# Editing a minibinder against thaumatin-like protein 2

The target is thaumatin-like protein 2 from Prunus persica.

Target sequence: ATMSFKNNCPYTVWPASFGNPQLSTTGFELASQASFQLDTPVPWSGRFWARTRCSTDASGKFVCETADCDSGQLMCNGKTGIPPATLAEFTIAAGGGQDFYDVSLVDGFNLPMSVTPQGGTGTCKMGSCAANVNLVCPSELQKIGSDGSVVACLSACVKFGEPQYCCTPPQETKEKCPPTNYSQIFHEQCPDAYSYAFDDNKGLFTCSGGPNYLITFCP

Starting binder: MTLEEAIALLMADDGTPLDEQLEIAADDLDDWEVQALSDFDDDSDYVKVQFRDEYGSQFFIVVKK

The two are predicted to dock like this:
Amino acid sequence: ATMSFKNNCPYTVWPASFGNPQLSTTGFELASQASFQLDTPVPWSGRFWARTRCSTDASGKFVCETADCDSGQLMCNGKTGIPPATLAEFTIAAGGGQDFYDVSLVDGFNLPMSVTPQGGTGTCKMGSCAANVNLVCPSELQKIGSDGSVVACLSACVKFGEPQYCCTPPQETKEKCPPTNYSQIFHEQCPDAYSYAFDDNKGLFTCSGGPNYLITFCP
Amino acid sequence: MTLEEAIALLMADDGTPLDEQLEIAADDLDDWEVQALSDFDDDSDYVKVQFRDEYGSQFFIVVKK
């Protein structure tokens, strides 16, 4: 599939990818109002995210204040983003089959994002978190940037690592792992995104027939 | 195995049952935990497989049963 990226944020972002097969582009710079395209293999399973506040430090290492992949360079080269990070997740089917996609806050939030199918058949609705969750982030979940501002919001799973938030054993089923006060904050801001692992069937979207996708930062 | 190898195993359409693929991944996966999640309708042909790393990052892929 062709993945198009549009940065509608008033700041530069550094999108990144992780997936199988690994893409030829695992990280790039995207200035405000810029666009970029890449192709995935078919089938493909993976995710995209955007790093923010990236720079080269005194030792020559490329580092980011949010969602850094700890590669020391622009390309993530098979490393995932360190939470908190807003995720766009994909399972792209062969032969015009059913694709699955979502915007996920399970790893927290660093910037608003949407995923819009271009063409296709079936429901093919936009998945999104267009709200700035940082504005309502509980103080214990805030990531503070170098300038003192809230630059990202951890999920409770990332912050506390406990089964009730991560939905891990012994709370590994939907019945044993209900929404929490923390996931409800994310869900109220972004009802069309995953707020936790078993989010009320609101966050997962489908589209068939080999569509392309637009990923928009700050939609 | 690496996470990329585990994803390739689970996405392979070679006739290996998903339960067997999950056992192989769970036994051999470095630095990640893996589990199946039941977040679809009862009669779905699909299941979510979730991974979790040492930093608490979680993501899933959708695989055919």
């Amino acid at each position: 599939a062709t993945m198009s990226f549009k940065n509608n944020c008033p700041y530069t972002v550094w999108p990144a990818s992780f997936g199988n097969p690994q893409l030829s582009t695992t990280g790039f710079e995207l200035a405000s109002q810029a666009s970029f395209q890449l192709d995935t293999p078919v089938p493909w399973s993976g995710r995209f995210w955007a790093r923010t506040r990236c720079s080269t430090d005194a030792s020559g290492k490329f580092v980011c204040e949010t969602a850094d992949c700890d590669s020391g360079q622009l390309m993530c080269n098979g490393k995932t983003g360190i939470p908190p990070a807003t995720l766009a997740e994909f399972t792209i089917a062969a032969g015009g089959g059913q694709d699955f996609y979502d915007v996920s806050l399970v790893d927290g939030f660093n910037l608003p994002m949407s995923v819009t199918p271009q063409g296709g058949t079936g429901t093919c609705k936009m998945g999104s978190c267009a709200a700035n969750v940082n504005l309502v982030c509980p103080s214990e979940l805030q990531k503070i940037g170098s300038d003192g501002s809230v630059v990202a919001c951890l999920s409770a799973c990332v912050k506390f690592g406990e089964p009730q938030y991560c939905c891990t054993p012994p709370q590994e089923t939907k019945e044993k792992c209900p929404p929490t006060n923390y996931s409800q904050i994310f869900h109220e801001q972004c009802p069309d995104a995953y707020s936790y692992a078993f989010d009320d069937n609101k966050g997962l979207f489908t589209c068939s027939g080999g569509p392309n996708y637009l990923i928009t930062f700050c939609p | 195995m690496t996470l990329e190898e585990a994803i390739a195993l689970l996405m392979a359409d070679d006739g290996t049952p998903l339960d067997e693929q999950l056992e192989i991944a769970a036994d051999d996966l470095d630095d990640w935990e893996v589990q199946a999640l039941s977040d679809f309708d009862d009669d779905s042909d699909y299941v979510k497989v979730q991974f979790r790393d040492e930093y608490g990052s979680q993501f899933f892929i959708v695989v055919k049963k």

All structures and binding effects here are predictions from computer-built interfaces, not measurements.

1. The first candidate is Q35D, in the binder's first strand, where glutamine hydrogen-bonds to the backbone of target C167. Predicted binding is about the same, so the starting design remains the current lead. The shorter aspartate gives up that bond and rests against target T168, which suggests the bond is dispensable.

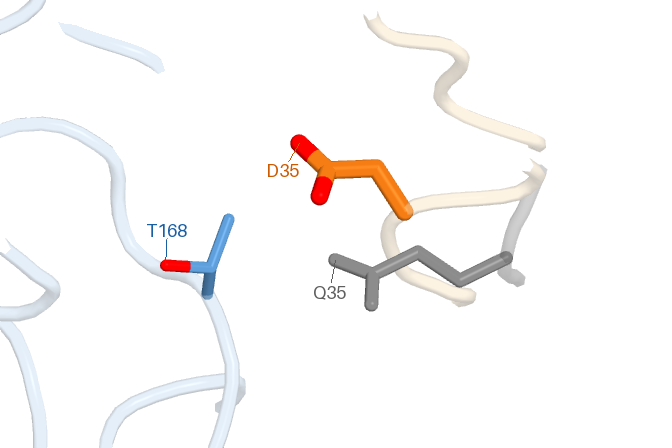
Q35D near target T168, with the old binder laid onto the new pose; close-ups show the old side chain gray, the new one orange and target residues blue. In every panel, a dashed line is a polar contact in that particular model; only those that persist from model to model count as bonds in the text.

2. D39H changes a binder loop residue that lies against target F198. The calculation has no real preference, and the edit is dropped. Histidine contacts target D200 instead and hydrogen-bonds to it, perhaps trading one interaction for another of similar worth.

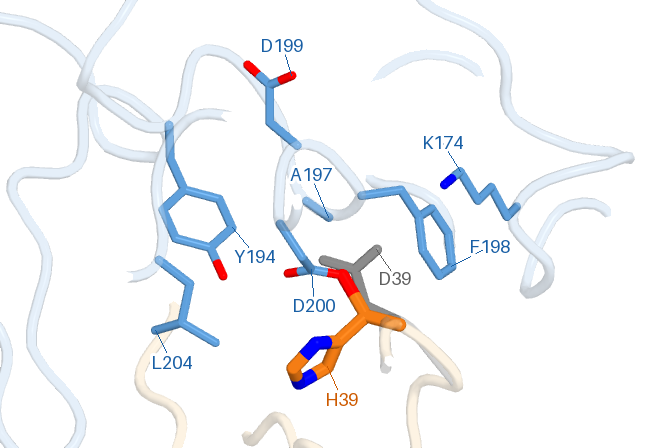
D39H among target K174, Y194, A197, F198, D199, D200 and L204.

3. F59Q replaces a third-strand phenylalanine that sits against target F18 and R47. The modelled interaction holds steady, and the binder keeps F59. Glutamine loses target F18 but stays beside R47 and hydrogen-bonds to it, so a polar contact may compensate for the missing ring.

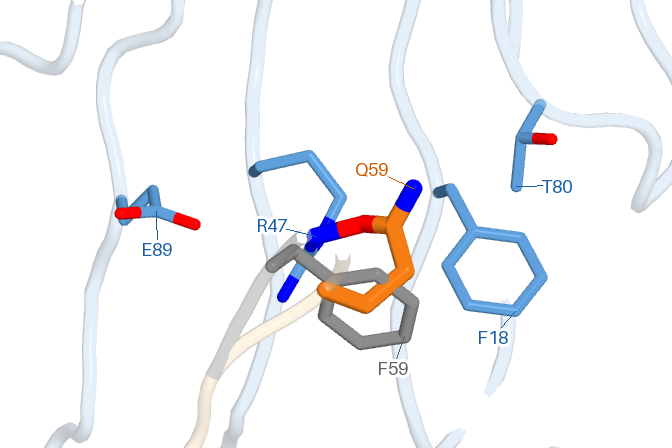
F59Q with target F18, R47, T80 and E89.

4. Q50R lengthens a second-strand side chain that only grazes target C166 and A197. Predicted binding is stronger, and this becomes the current lead. Arginine hydrogen-bonds to the backbone of target C166 and C167, while binder Q58 gains a bond to the backbone of target V106. The likely advantage is reach, combined with a guanidinium group well suited to donating hydrogen bonds to backbone carbonyls.

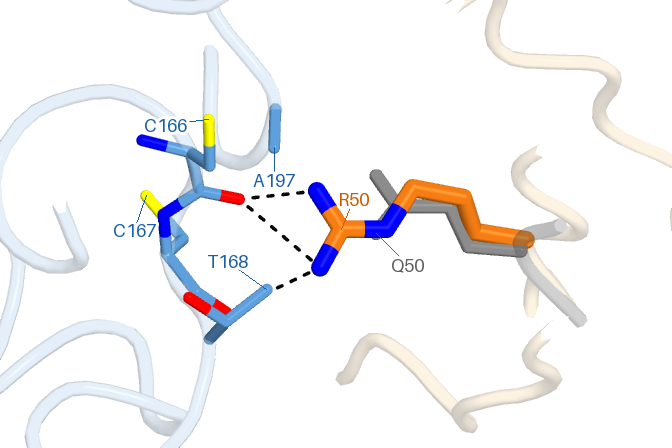
Q50R beside target C166, C167, T168 and A197.

5. In the binder's first helix, L3Y replaces a leucine touching target F18. Predicted binding hardly moves, so leucine stays. Tyrosine meets the same target ring, and an aromatic partner apparently offers it little that an aliphatic one does not.

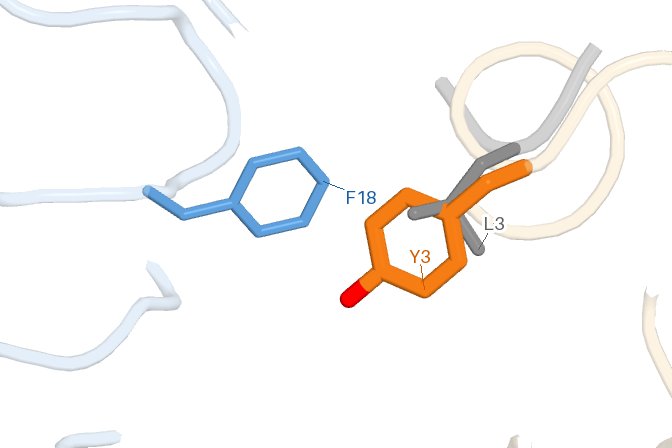
L3Y next to target F18.

6. D39K reverses the charge of the binder loop residue resting on target F198. It is disfavored by the calculation and set aside. Lysine finds no stable partner, and hydrogen bonds from binder Q35, D53 and S57 to target C167, T80 and R47, respectively, disappear. Since histidine is tolerated here, these lost contacts are a likelier cause than removal of the acid itself.

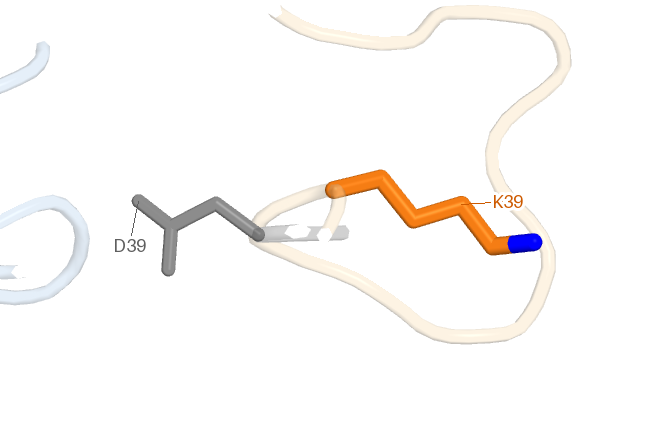
D39K, with the old binder laid onto the new pose and no target residue close enough to draw.

7. K48V removes a second-strand lysine that hydrogen-bonds to target Y194 in the current lead. The modelled interaction is essentially unchanged, and the edit is not kept. Valine only skims target Y194, D200 and L204. New contacts elsewhere, including a hydrogen bond from binder Q58 to target D107, may offset the loss.

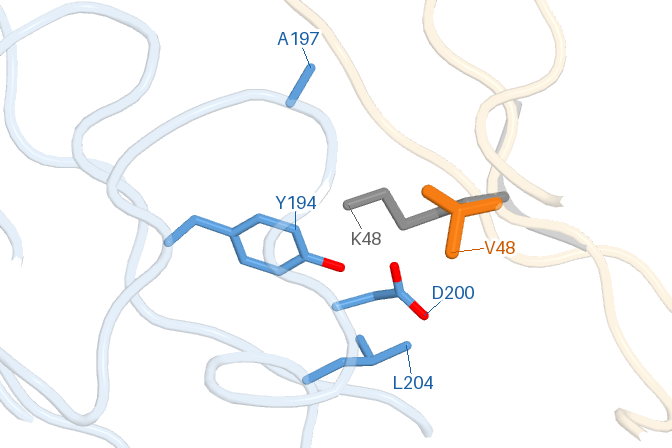
K48V with target Y194, A197, D200 and L204.

8. I7M+G56Y+V62I edits the first helix and third strand together. Binder I7 touches target N20, G56 is only loosely near target P83, D107 and V158, and V62 contacts target T91 and F100, with a backbone hydrogen bond to T91. Predicted binding is much stronger, and all three edits enter the current lead. M7 spreads over target F18, G19, N20 and S45; Y56 covers target C157, V158 and G161; and I62 adds target L204, though the backbone bond is gone. Binder M11 also settles against target N20, W44 and S45. Larger side chains probably fill unused space, but this candidate cannot apportion the credit.

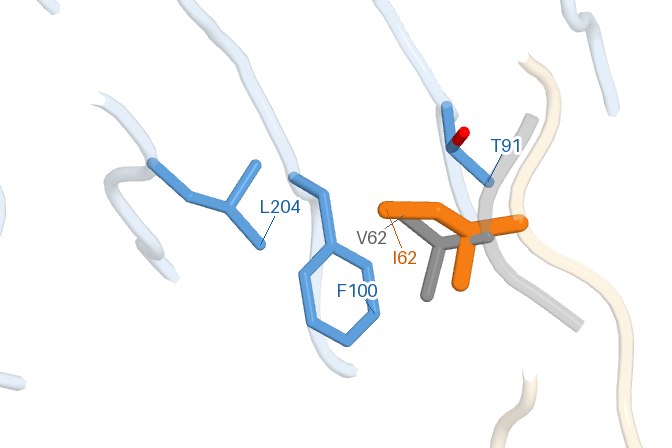
V62I with target T91, F100 and L204.

9. E4L swaps out a first-helix glutamate lying against target F18. The modelled interaction gets stronger, and the edit is carried forward. Leucine contacts target N20, with no other contact changes. One plausible reason is that a charged group no longer has to shed water beside this uncharged patch.

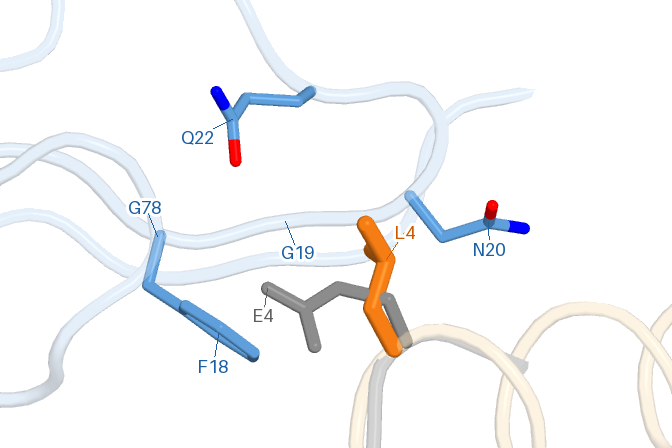
E4L near target F18, G19, N20, Q22 and G78.

10. S38D puts an acid in the first strand, where serine just brushes target T173. The calculation rates the two designs about equally, leaving the current lead in place. Aspartate has no lasting target contact, which fits a peripheral position, although neighboring binder D39 picks up target D200.

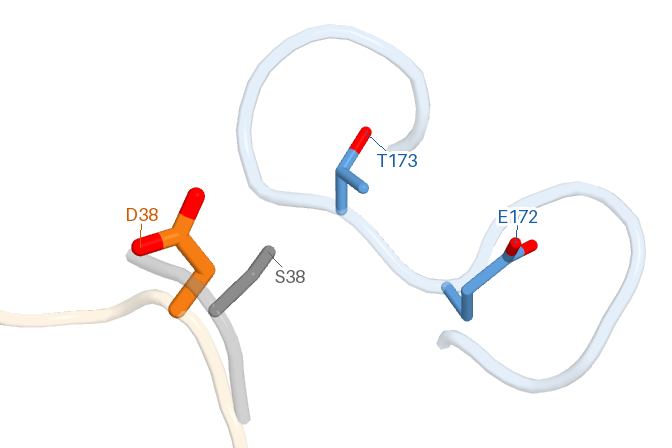
S38D near target E172 and T173.

11. L3F+Y55I+Q58E changes the helix leucine on target F18, a loop tyrosine grazing target V158, and a third-strand glutamine. That glutamine touches target V106, bonds through its own backbone to target R47 and D107, and hydrogen-bonds to the backbone of target C166. Predicted binding is much weaker, and the set is discarded. F3 still meets target F18, and I55 only brushes target P83. E58 retains the glutamine's contacts except the bond to C166. Glutamate's carboxylate cannot donate to a backbone carbonyl, making Q58E a reasonable suspect, though it is not tested alone.

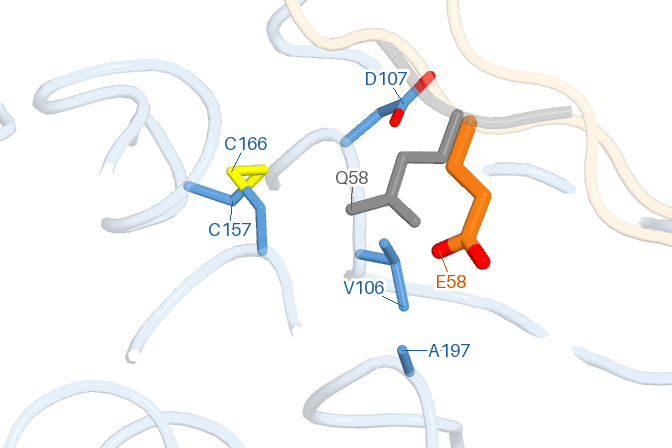
Q58E among target V106, D107, C157, C166 and A197.

12. M11Q alters a first-helix methionine that lies across target N20, W44 and S45. Predicted binding stays level, and methionine is retained. Glutamine hydrogen-bonds to target N20 and S45 while losing W44. This partly polar patch seems to accept either hydrogen bonding or nonpolar contact.

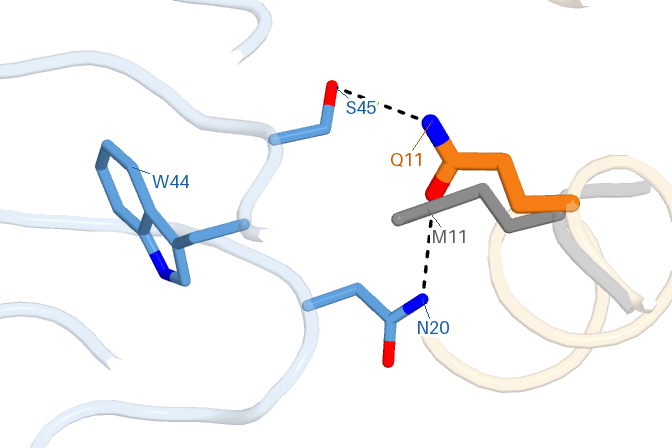
M11Q with target N20, W44 and S45.

13. M7I restores the original helix residue in place of a methionine touching target F18, G19, N20 and S45. The modelled interaction changes little, so the binder keeps M7. Isoleucine holds target F18 and N20, while binder L4 gains target F18, G19 and Q22. This hints that the strand edits matter more in candidate 8, although L4, absent then, may be compensating now.

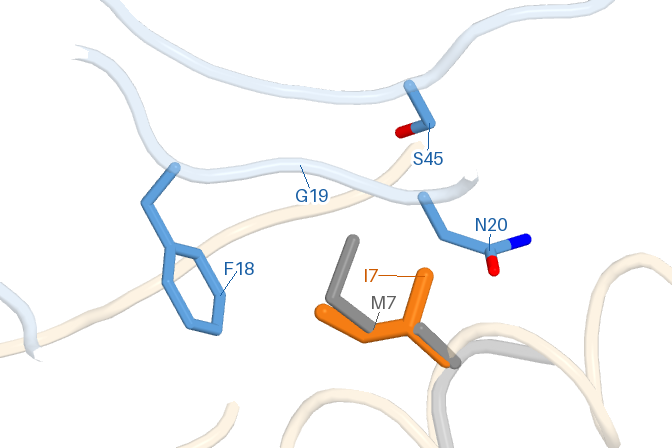
M7I beside target F18, G19, N20 and S45.

14. I61K replaces a third-strand isoleucine in marginal contact with target S45. The calculation strongly disfavors it, and it is dropped. Lysine does hydrogen-bond to target S45, but binder Q58 loses its bond to the backbone of target C166, and binder I62 loses target L204. Exchanging a strand-favoring hydrophobic residue for a flexible, charged one may unsettle the strand, costing more than the new bond returns.

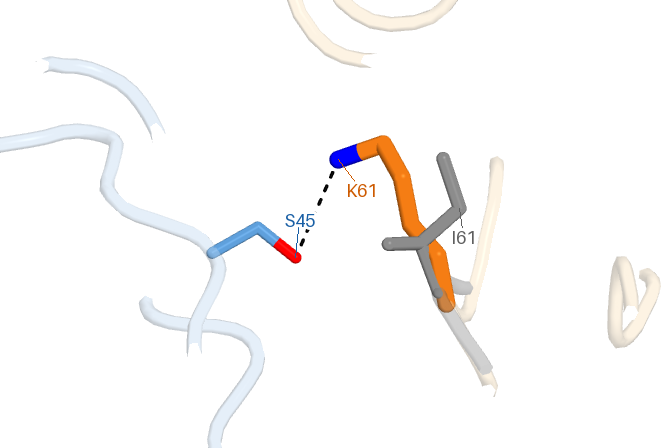
I61K next to target S45.

15. L4N puts a small amide where the helix leucine meets target N20. Predicted binding is comparable, and leucine stays. Asparagine hydrogen-bonds with target N20 and the backbone of target G19. Since a polar residue serves about as well, the gain in candidate 9 more likely reflects losing glutamate than adding hydrophobicity.

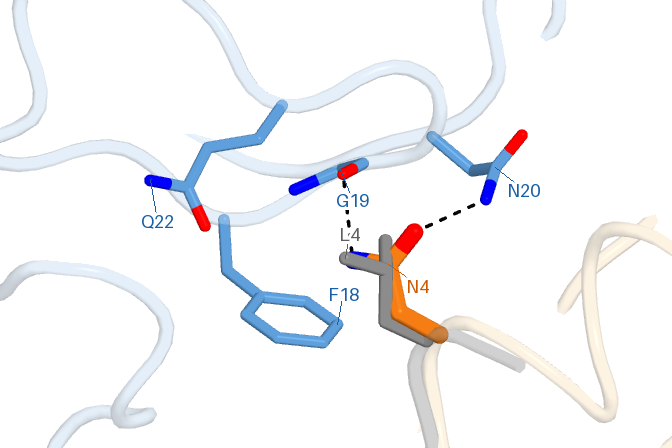
L4N with target F18, G19, N20 and Q22.

16. R50F+Y56S+F59Y edits the second and third strands. Binder R50 bonds to the backbone of target C166 and C167, Y56 lies on target C157 and G161, and F59 meets target F18 and R47. The modelled interaction gets weaker, so none is kept. F50 rests on target A197 and F198, S56 touches target C157 and V158, and Y59 keeps target R47 while hydrogen-bonding to target T80. Binder Q58 also loses its backbone bond to target R47. Losing arginine's hydrogen bonds is a plausible cost, given candidate 4, but the other edits may contribute.

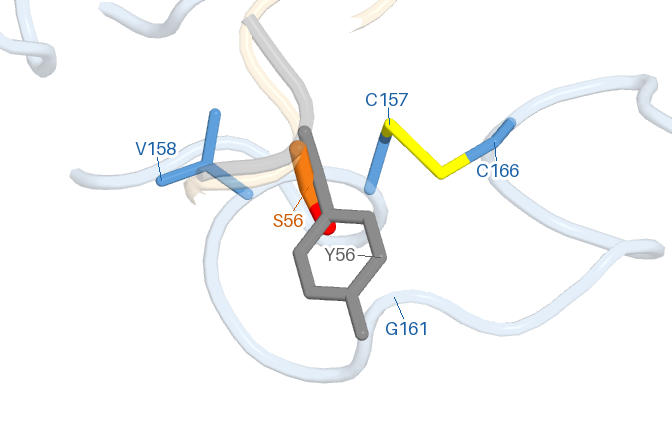
Y56S near target C157, V158, G161 and C166.

17. A8Y enlarges a first-helix alanine that scarcely reaches target N20. The calculation is indifferent, and the current lead stands. Tyrosine makes equally slight contact with that residue, so its extra bulk probably lies outside the interface.

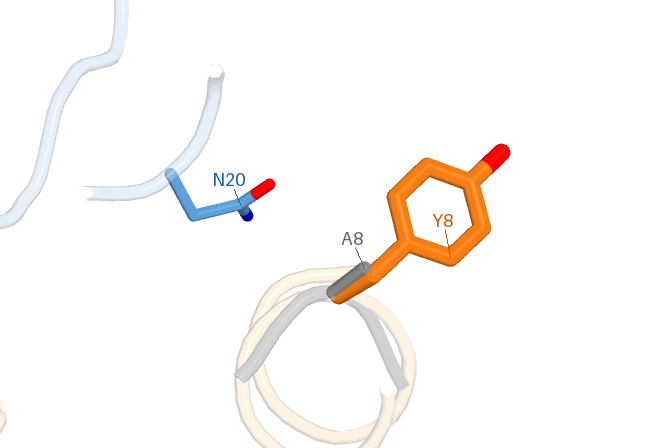
A8Y near target N20.

18. Y55N shrinks the binder loop tyrosine that grazes target V158. It is favored by the calculation and joins the current lead. Asparagine itself only skims target P83 and V158. Elsewhere, binder L4 and W32 gain contacts while binder L37 and F60 lose some, so the contacts do not clearly explain the result. Asparagine often suits tight turns and might help the loop leading into the third strand.

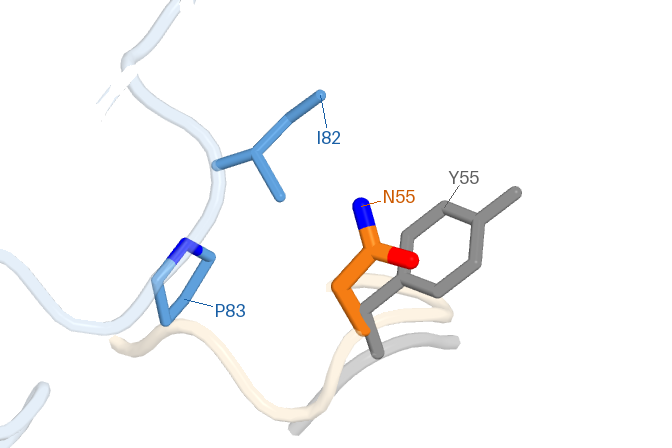
Y55N beside target I82 and P83.

19. S38D is tried on the updated lead, where the first-strand serine lightly touches target F198. Predicted binding is weaker, and serine is kept. Aspartate again lacks a stable partner. Binder D39 gains contacts with target T173 and K174, while binder L4, W32 and Q35 lose target G19, T80 and T168, respectively. The contrast with candidate 10 suggests an indirect effect that depends on the rest of the binder.

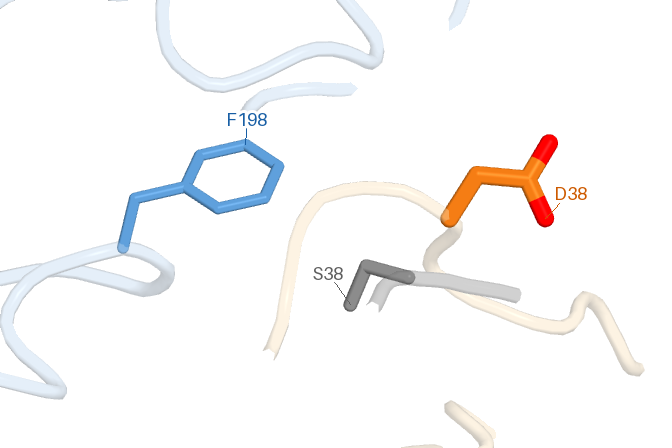
S38D near target F198.

The best design overall is candidate 18, which carries E4L+I7M+Q50R+Y55N+G56Y+V62I. Its predicted binding is much stronger than the starting design's, and its interface is modelled with confidence.

Final binder: MTLLEAMALLMADDGTPLDEQLEIAADDLDDWEVQALSDFDDDSDYVKVRFRDENYSQFFIIVKK

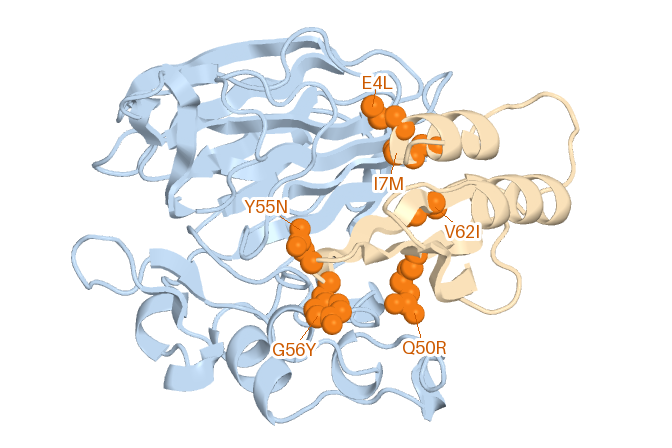
The final complex, with the target pale blue, the binder pale orange and side chains that differ from the start as orange spheres.

The predictions favor a binder whose third strand runs closely along this target. Binder S57 hydrogen-bonds to target D107, and binder Q58 bonds to target R47, D107 and C166. Around them, bulky side chains cover the surface: binder Y56 on target C157, V158 and G161, binder F60 on target Y194, and binder I62 on target F100 and L204. Y56 and I62 are supported as part of a combination, not individually. In the second strand, position 50 favors arginine, a long hydrogen-bond donor that reaches the backbone of target C166 and C167.

The binder's first helix, facing target F18, G19, N20 and S45, is more permissive. The calculation prefers uncharged leucine or asparagine to glutamate at position 4, and accepts leucine or tyrosine at 3, methionine or isoleucine at 7, and methionine or glutamine at 11. At loop position 55, it prefers asparagine to tyrosine despite little direct contact.

The predictions argue against lysine at binder positions 39 and especially 61, and find no benefit in aspartate at 38. They also favor preserving the hydrogen bond from binder Q58 to the backbone of target C166, which is missing in both candidates with much weaker predicted binding.